Biochemist: The surface in question is a mostly helical patch, edged by loops and both chain ends, on a Spo0A C-terminal domain from an unclassified Caudoviricetes phage. The binder is a nanobody.

The target sequence is: MNNRDEIKQELIGLGFNVNSKGIAYFIDAIEYIKENTLEWETMTIYEFIAKKHNSTISRVERTMRFAIEPAIKNIQEKYRYYYKINTSKFLNLIRIQMI

The starting nanobody is: QVQLVESGGGLVQTGDSLRLSCAASGRTFSTFFMGWFRQAPGKERELVAAINIRGGRTYYADFAKGRFTISRDNAKNMLYLRMSSLKPEDTAVYYCAASGRILFTTDERNYDYWGQGTQVTVSS

Structure prediction before any mutation:
């Protein structure tokens, strides 16, 4: 079984739409975090995704921001983090689990 | 995909120490949460210890605290369990397991990859 498929299924379980372009970007971001141990800047992750998909940082940021919206309440429940969730915070919550 | 092979089990005496190793094949070892589980005859499999991707966070079952140490070497694709002060009740098959999940987990159901196990037998 493909590790990207495992990540995808977990994101769907949090409420990400399986058909959204943004779920693919989140999979790329999570793979990047798993492979790049000390990278903390969300901008670097956006740059990576933008280059991979021949897009811009702004388009990547917007696509990911829209994609996370239906998952926010589930993320808050699963991470027991009951404050505002944006893309950068979610990626940091994931990063903290790995370091 | 990751494939896991345990080694280092054997017959030892009460009070002895033993180090188990788990060799992972695959370039993605450093993307997995890892755990050691054990199963004694006639008993359910149970968590022994778990470690996150970078090794900064560990969990130990109560019976393992102070006696067992989980560690990993991501450069060598190796997971370890050092067991000390072994007791007859530690007799079991020990399994290496990997989780590709996003959250650090101690729930056996979230570990998708398993080794074949290595027997540890502790005599009195």
């Amino acid at each position: 079984m493909n590790n990207r498929d495992e990540i995808k299924q977990e994101l769907i379980g949090l409420g990400f739409n399986v058909n959204s372009k943004g779920i693919a970007y989140f999979i790329d971001a999570i793979e990047y975090i798993k492979e790049n141990t000390l990278e903390w800047e969300t901008m670097t992750i956006y740059e990576f995704i933008a280059k991979k998909h021949n897009s811009t940082i702004s388009r990547v940021e917007r696509t990911m921001r829209f994609a996370i919206e239906p998952a926010i309440k589930n993320i808050q429940e699963k991470y027991r983090y009951y404050y505002k969730i944006n893309t950068s915070k979610f990626l940091n919550l994931i990063r903290i689990q790995m370091i | 995909q990751v494939q896991l092979v345990e080694s280092g089990g054997g017959l030892v005496q009460t009070g002895d120490s033993l180090r188990l190793s788990c060799a992972a094949s695959g370039r993605t070892f450093s993307t997995f949460f890892m755990g050691w589980f054990r199963q004694a005859p006639g008993k359910e499999r149970e968590l022994v210890a778990a470690i996150n991707i970078r090794g900064g966070r560990t969990y130990y079952a109560d019976f393992a605290k102070g006696r067992f140490t989980i560690s990993r070497d991501n450069a060598k694709n190796m997971l370890y369990l050092r067991m000390s002060s072994l007791k007859p009740e530690d007799t079991a098959v020990y399994y290496c397991a990997a989780s590709g999940r996003i959250l650090f987990t101690t729930d056996e159901r979230n570990y998708d990859y398993w080794g074949q196990g290595t027997q540890v037998t502790v005599s009195s």

How should I read the effect of each mutation?

Structural biologist: Both the structures and the effects on binding are computed, not measured. Each candidate is compared with the parent sequence, the best design so far. Numbering runs sequentially along each chain, without an antibody scheme.

Biochemist: What does F33→Y do, in the nanobody's CDR1?

Structural biologist: The starting nanobody has no reliable placement on the target, so F33 has no assignable contacts. Predicted binding is essentially unchanged, and F33 stays. The tyrosine only grazes the target's Q97 and M98, suggesting that its hydroxyl adds little.

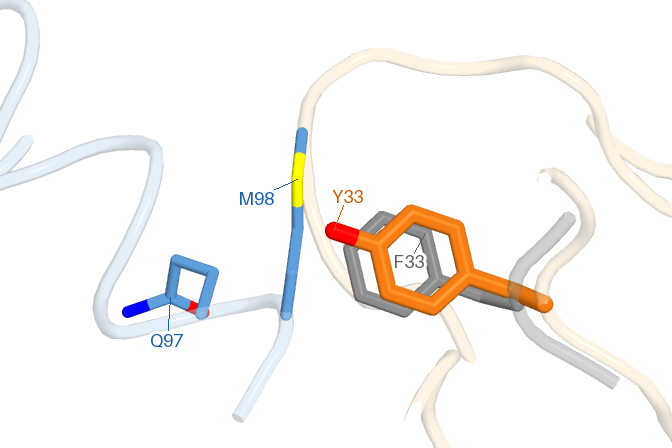
F33→Y is shown with the old side chain in gray, the new one in orange, and target residues Q97 and M98 in blue. Throughout, dashed lines are the polar contacts of just the one model drawn; a bond that most other predictions lack is treated as absent in the text.

Biochemist: And the same exchange in CDR3, F104→Y?

Structural biologist: The partners of F104 are equally uncertain. This is a predicted loss. The candidate's placement is unresolved too, so no contact explains it.

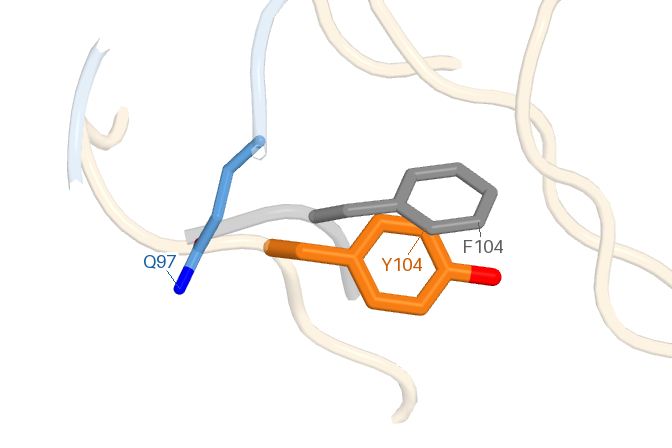
F104→Y is shown with target residue Q97.

Biochemist: What about a smaller, more polar ring, F33→H?

Structural biologist: Again starting from a phenylalanine without defined partners, the mutation is predicted to weaken binding. No dependable pose emerges, though the position may prefer a more hydrophobic ring.

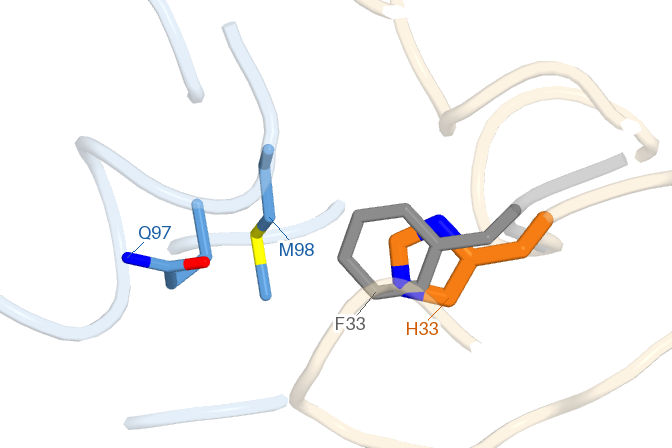
F33→H appears with target residues Q97 and M98.

Biochemist: How does G100→I fare, in CDR3?

Structural biologist: What G100 touches is unclear, and replacing it brings a predicted loss. The complex stays ill-defined. A branched side chain might restrict a loop that needs glycine's flexibility.

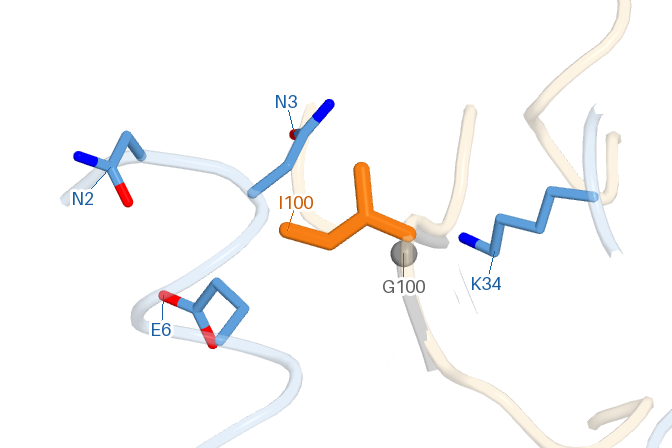
G100→I is drawn with target residues N2, N3, E6 and K34.

Biochemist: And next door, R101→G?

Structural biologist: R101 has no established partner in this parent sequence. Removing its side chain leaves predicted binding about level and the pose unsettled, so the arginine remains.

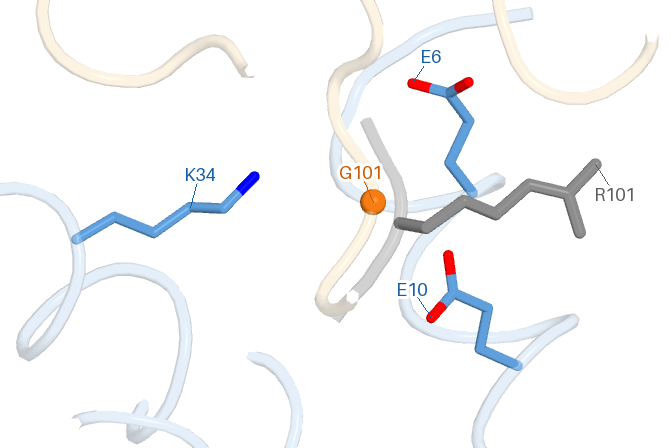
R101→G is shown with target residues E6, E10 and K34.

Biochemist: What happens with a larger ring, F33→W?

Structural biologist: F33 still cannot be placed, and tryptophan is predicted to weaken binding. There are no trustworthy new contacts, but taken with tyrosine and histidine, this hints that a ring of phenylalanine's size fits best.

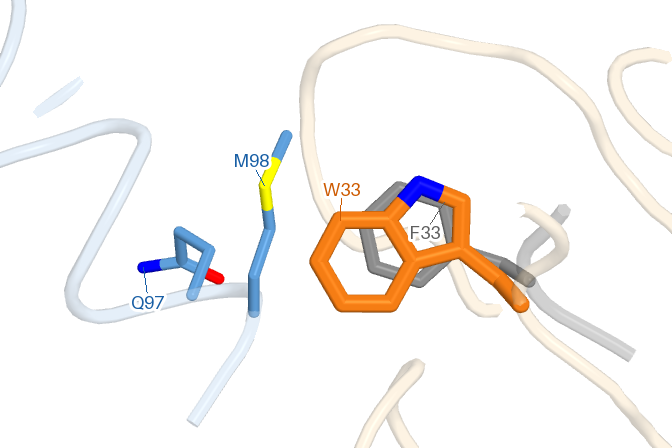
F33→W appears with target residues Q97 and M98.

Biochemist: What about Y113→R, at the end of CDR3?

Structural biologist: Y113 likewise lacks defined contacts. The result is a large predicted gain, and this candidate becomes the parent sequence. The nanobody now takes a definite position, with R113 forming a salt bridge to the target's E6. Pairing those opposite charges plausibly anchors it.

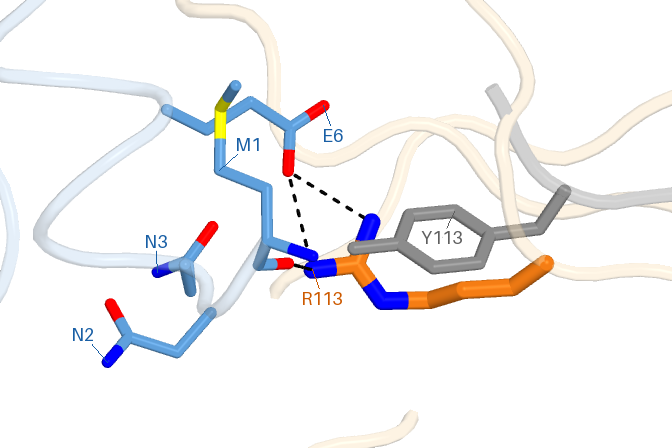
Y113→R is drawn with target residues M1, N2, N3 and E6.

Biochemist: With R113 in place, what does D112→H do?

Structural biologist: D112, also in CDR3, holds its negative charge near the target's E6. Histidine is predicted to strengthen binding greatly and is carried forward. H112 rests against E6, and the nanobody's F32 meets target N3, while its L103 leaves target K78. Relief of charge repulsion is the likely main reason.

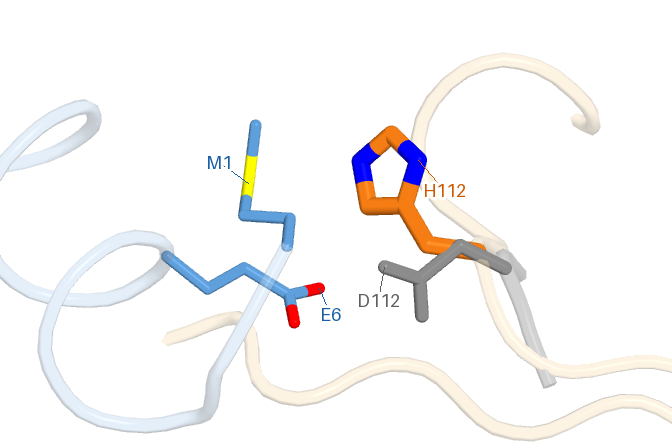
D112→H is shown with target residues M1 and E6.

Biochemist: How about I53→V, in CDR2?

Structural biologist: I53 lies against the target's K34 and M98. Shortening it gives a predicted gain, so valine joins the parent sequence. V53 retains only M98. The nanobody's R101 also loses a backbone hydrogen bond to target K34, and its I102 loses packing against target I7 and L11. These losses do not explain the improvement.

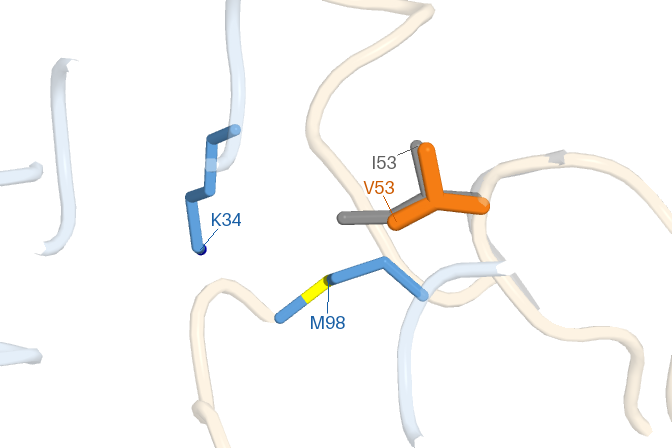
I53→V appears with target residues K34 and M98.

Biochemist: And T28→N, in CDR1?

Structural biologist: T28 just brushes the target's N3. The prediction shows no appreciable change, so threonine stays. Asparagine skims target N3 and E35, probably too lightly to matter.

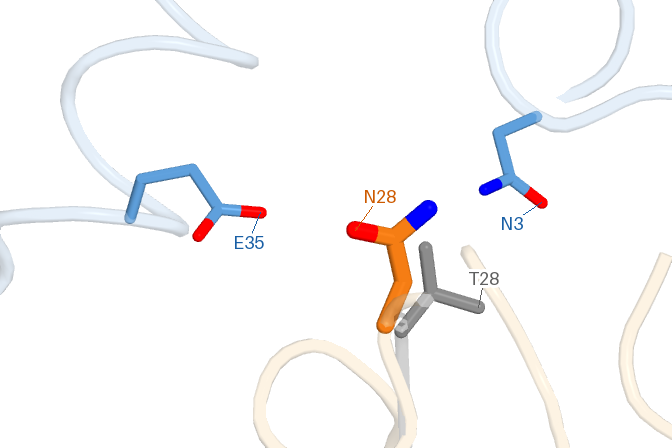
T28→N is drawn with target residues N3 and E35.

Biochemist: What does R101→G do in the current parent sequence?

Structural biologist: Here R101 lies along the target's E10 and forms a salt bridge with it. This time the mutation is a predicted loss. G101 makes a backbone hydrogen bond to target K34, the nanobody's I102 meets target I7, and its H112 and R113 engage target M1. Apparently these cannot replace the charge pair, which may count only once the nanobody is seated.

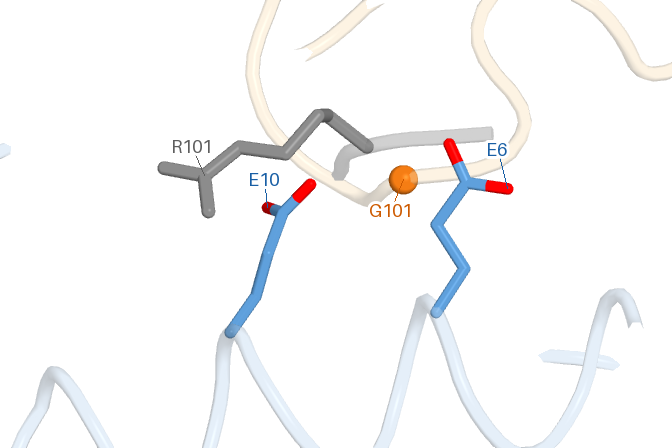
R101→G is shown with target residues E6 and E10.

Biochemist: What about R54→M, in CDR2?

Structural biologist: R54 contacts the target's T37, L38, M98 and I99, and shares a backbone hydrogen bond with M98. Predicted binding holds roughly steady, and R54 is retained. Methionine preserves everything except the T37 contact, suggesting that a long side chain matters more here than charge.

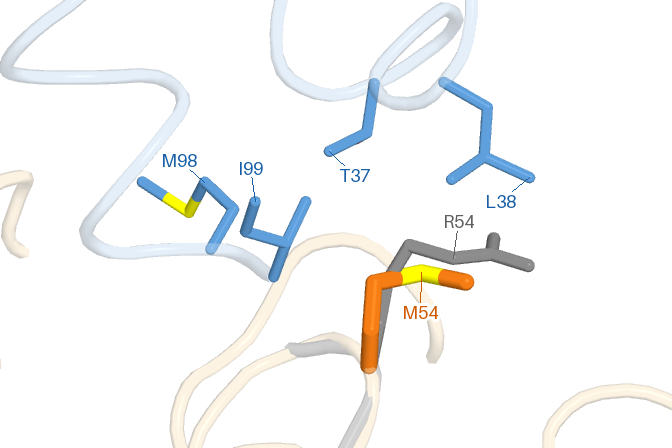
R54→M appears with target residues T37, L38, M98 and I99.

Biochemist: And its neighbour, G55→Q?

Structural biologist: G55 makes no consistent contact with the target. Glutamine is predicted to weaken binding sharply, and the nanobody can no longer be placed reliably. Glycine may permit a CDR2 turn that other residues would strain.

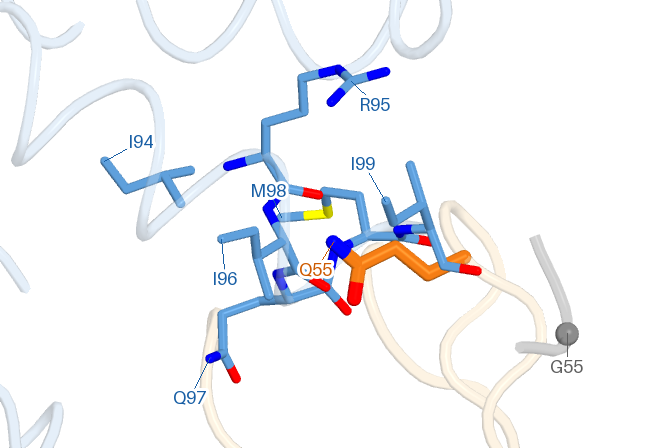
G55→Q is laid onto the parent sequence's pose, with target residues I94 through I99.

Biochemist: How does R101→N compare with the parent sequence?

Structural biologist: It replaces the arginine paired with the target's E10, and the predicted loss is large. N101 makes backbone hydrogen bonds to target E6 and K34, while the nanobody's T31 loses its own to K34. As with glycine, the missing salt bridge is a likely cause, and the lost T31 bond may add to the cost.

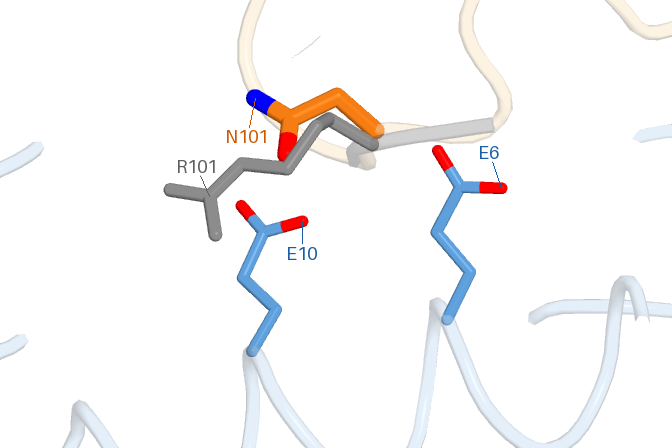
R101→N is drawn with target residues E6 and E10.

Biochemist: What does R57→L do, in CDR2?

Structural biologist: R57 has only a glancing contact with the target's Q97. The mutation is predicted to be about neutral and is not kept. Leucine settles against Q97 while the nanobody's R54 loses target T37, so the changes may offset each other.

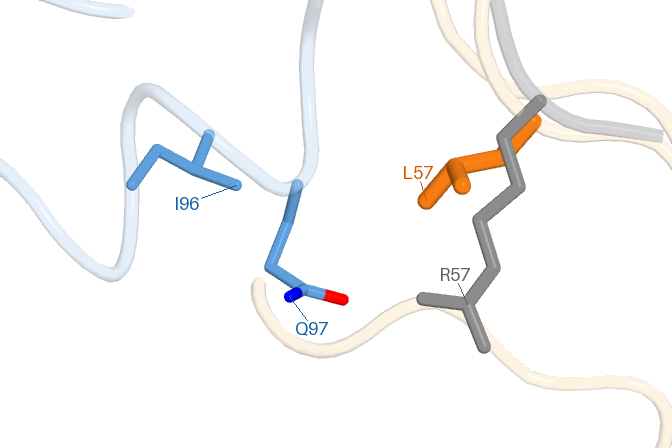
R57→L is shown with target residues I96 and Q97.

Biochemist: And a polar residue there, R57→Q?

Structural biologist: From the same faint contact with Q97, predicted binding again hardly moves, and R57 stays. Glutamine hydrogen-bonds to the backbone of target I96, and the nanobody's I102 reaches target L11. Position 57 seems tolerant, with extra contacts bringing no clear benefit.

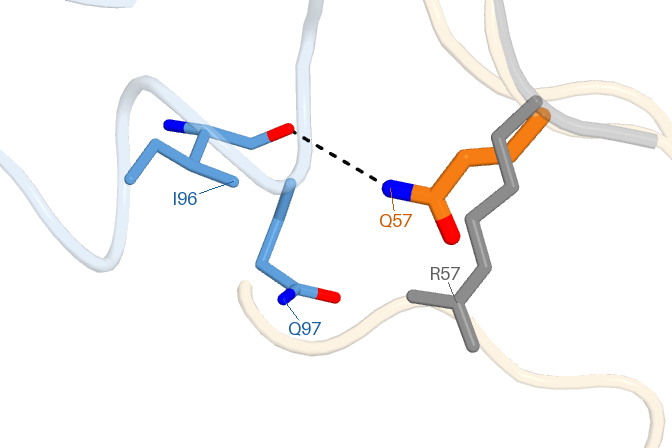
R57→Q appears with target residues I96 and Q97.

Biochemist: What about G56→T, in the same loop?

Structural biologist: G56 shares a backbone hydrogen bond with the target's last residue, I99. Threonine brings a large predicted loss. It touches I99 and hydrogen-bonds to its backbone. The nanobody's R101 and R113 gain hydrogen bonds to target K34 and M1 respectively, while its R54 loses target T37. The contacts do not account for so large a drop, but strain in the turn might.

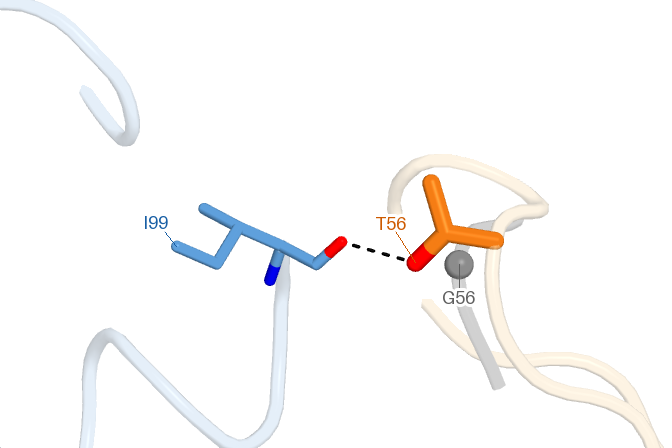
G56→T is drawn with target residue I99.

Biochemist: And L103→A, in CDR3?

Structural biologist: L103 nestles against the target's Y79 and Q97, with its backbone hydrogen-bonded to E10. Alanine is predicted to weaken binding severely, leaving no reliable pose. A methyl group is probably too small to replace leucine's hydrophobic packing.

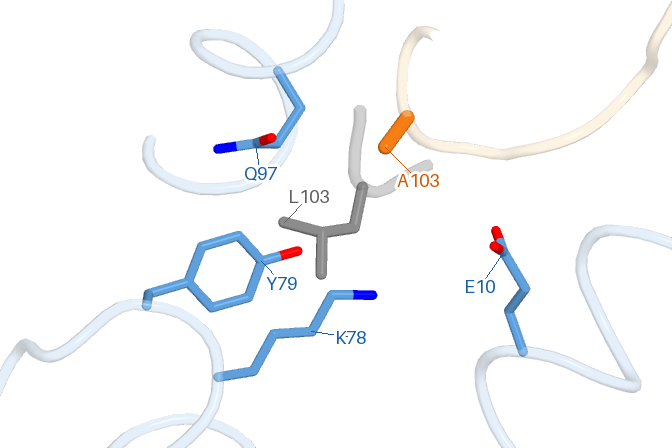
L103→A is shown with target residues E10, K78, Y79 and Q97.

Biochemist: Which design comes out best overall?

Structural biologist: The one carrying I53→V + D112→H + Y113→R, a large predicted gain over the start, with a confidently modelled interface.

Its sequence is: QVQLVESGGGLVQTGDSLRLSCAASGRTFSTFFMGWFRQAPGKERELVAAINVRGGRTYYADFAKGRFTISRDNAKNMLYLRMSSLKPEDTAVYYCAASGRILFTTDERNYHRWGQGTQVTVSS

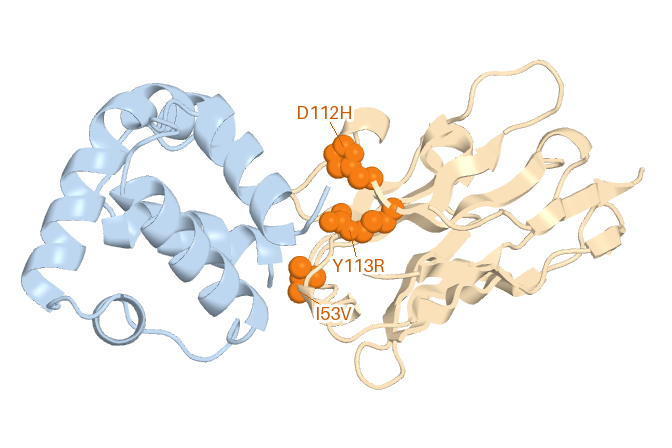
The whole final complex shows the target in pale blue, the nanobody in pale orange, and the side chains of I53→V + D112→H + Y113→R as orange spheres.

Biochemist: So what does this target want from a binder?

Structural biologist: The predictions favor positive charge facing its E6 and E10, supplied by the nanobody's R113 and R101, with histidine rather than aspartate at 112. They also favor hydrophobic bulk in CDR3: L103 covers target Y79 and Q97, while I102, though never varied, contacts target E10, I30 and I94. The backbone of that loop adds hydrogen bonds to target E6, E10, K34 and Q97.

Around the target's C-terminal Q97, M98 and I99, the modelled preference is for phenylalanine or tyrosine at nanobody position 33, valine over isoleucine at 53, and a long side chain at 54. Positions 28 and 57 look permissive. The predictions argue against placing an acid beside target E6, removing the nanobody's charge at 101, trimming its L103, or replacing its glycines at 55 and 56. Isoleucine at 100 and tyrosine at 104 are also disfavored, though that evidence comes only from designs with uncertain poses.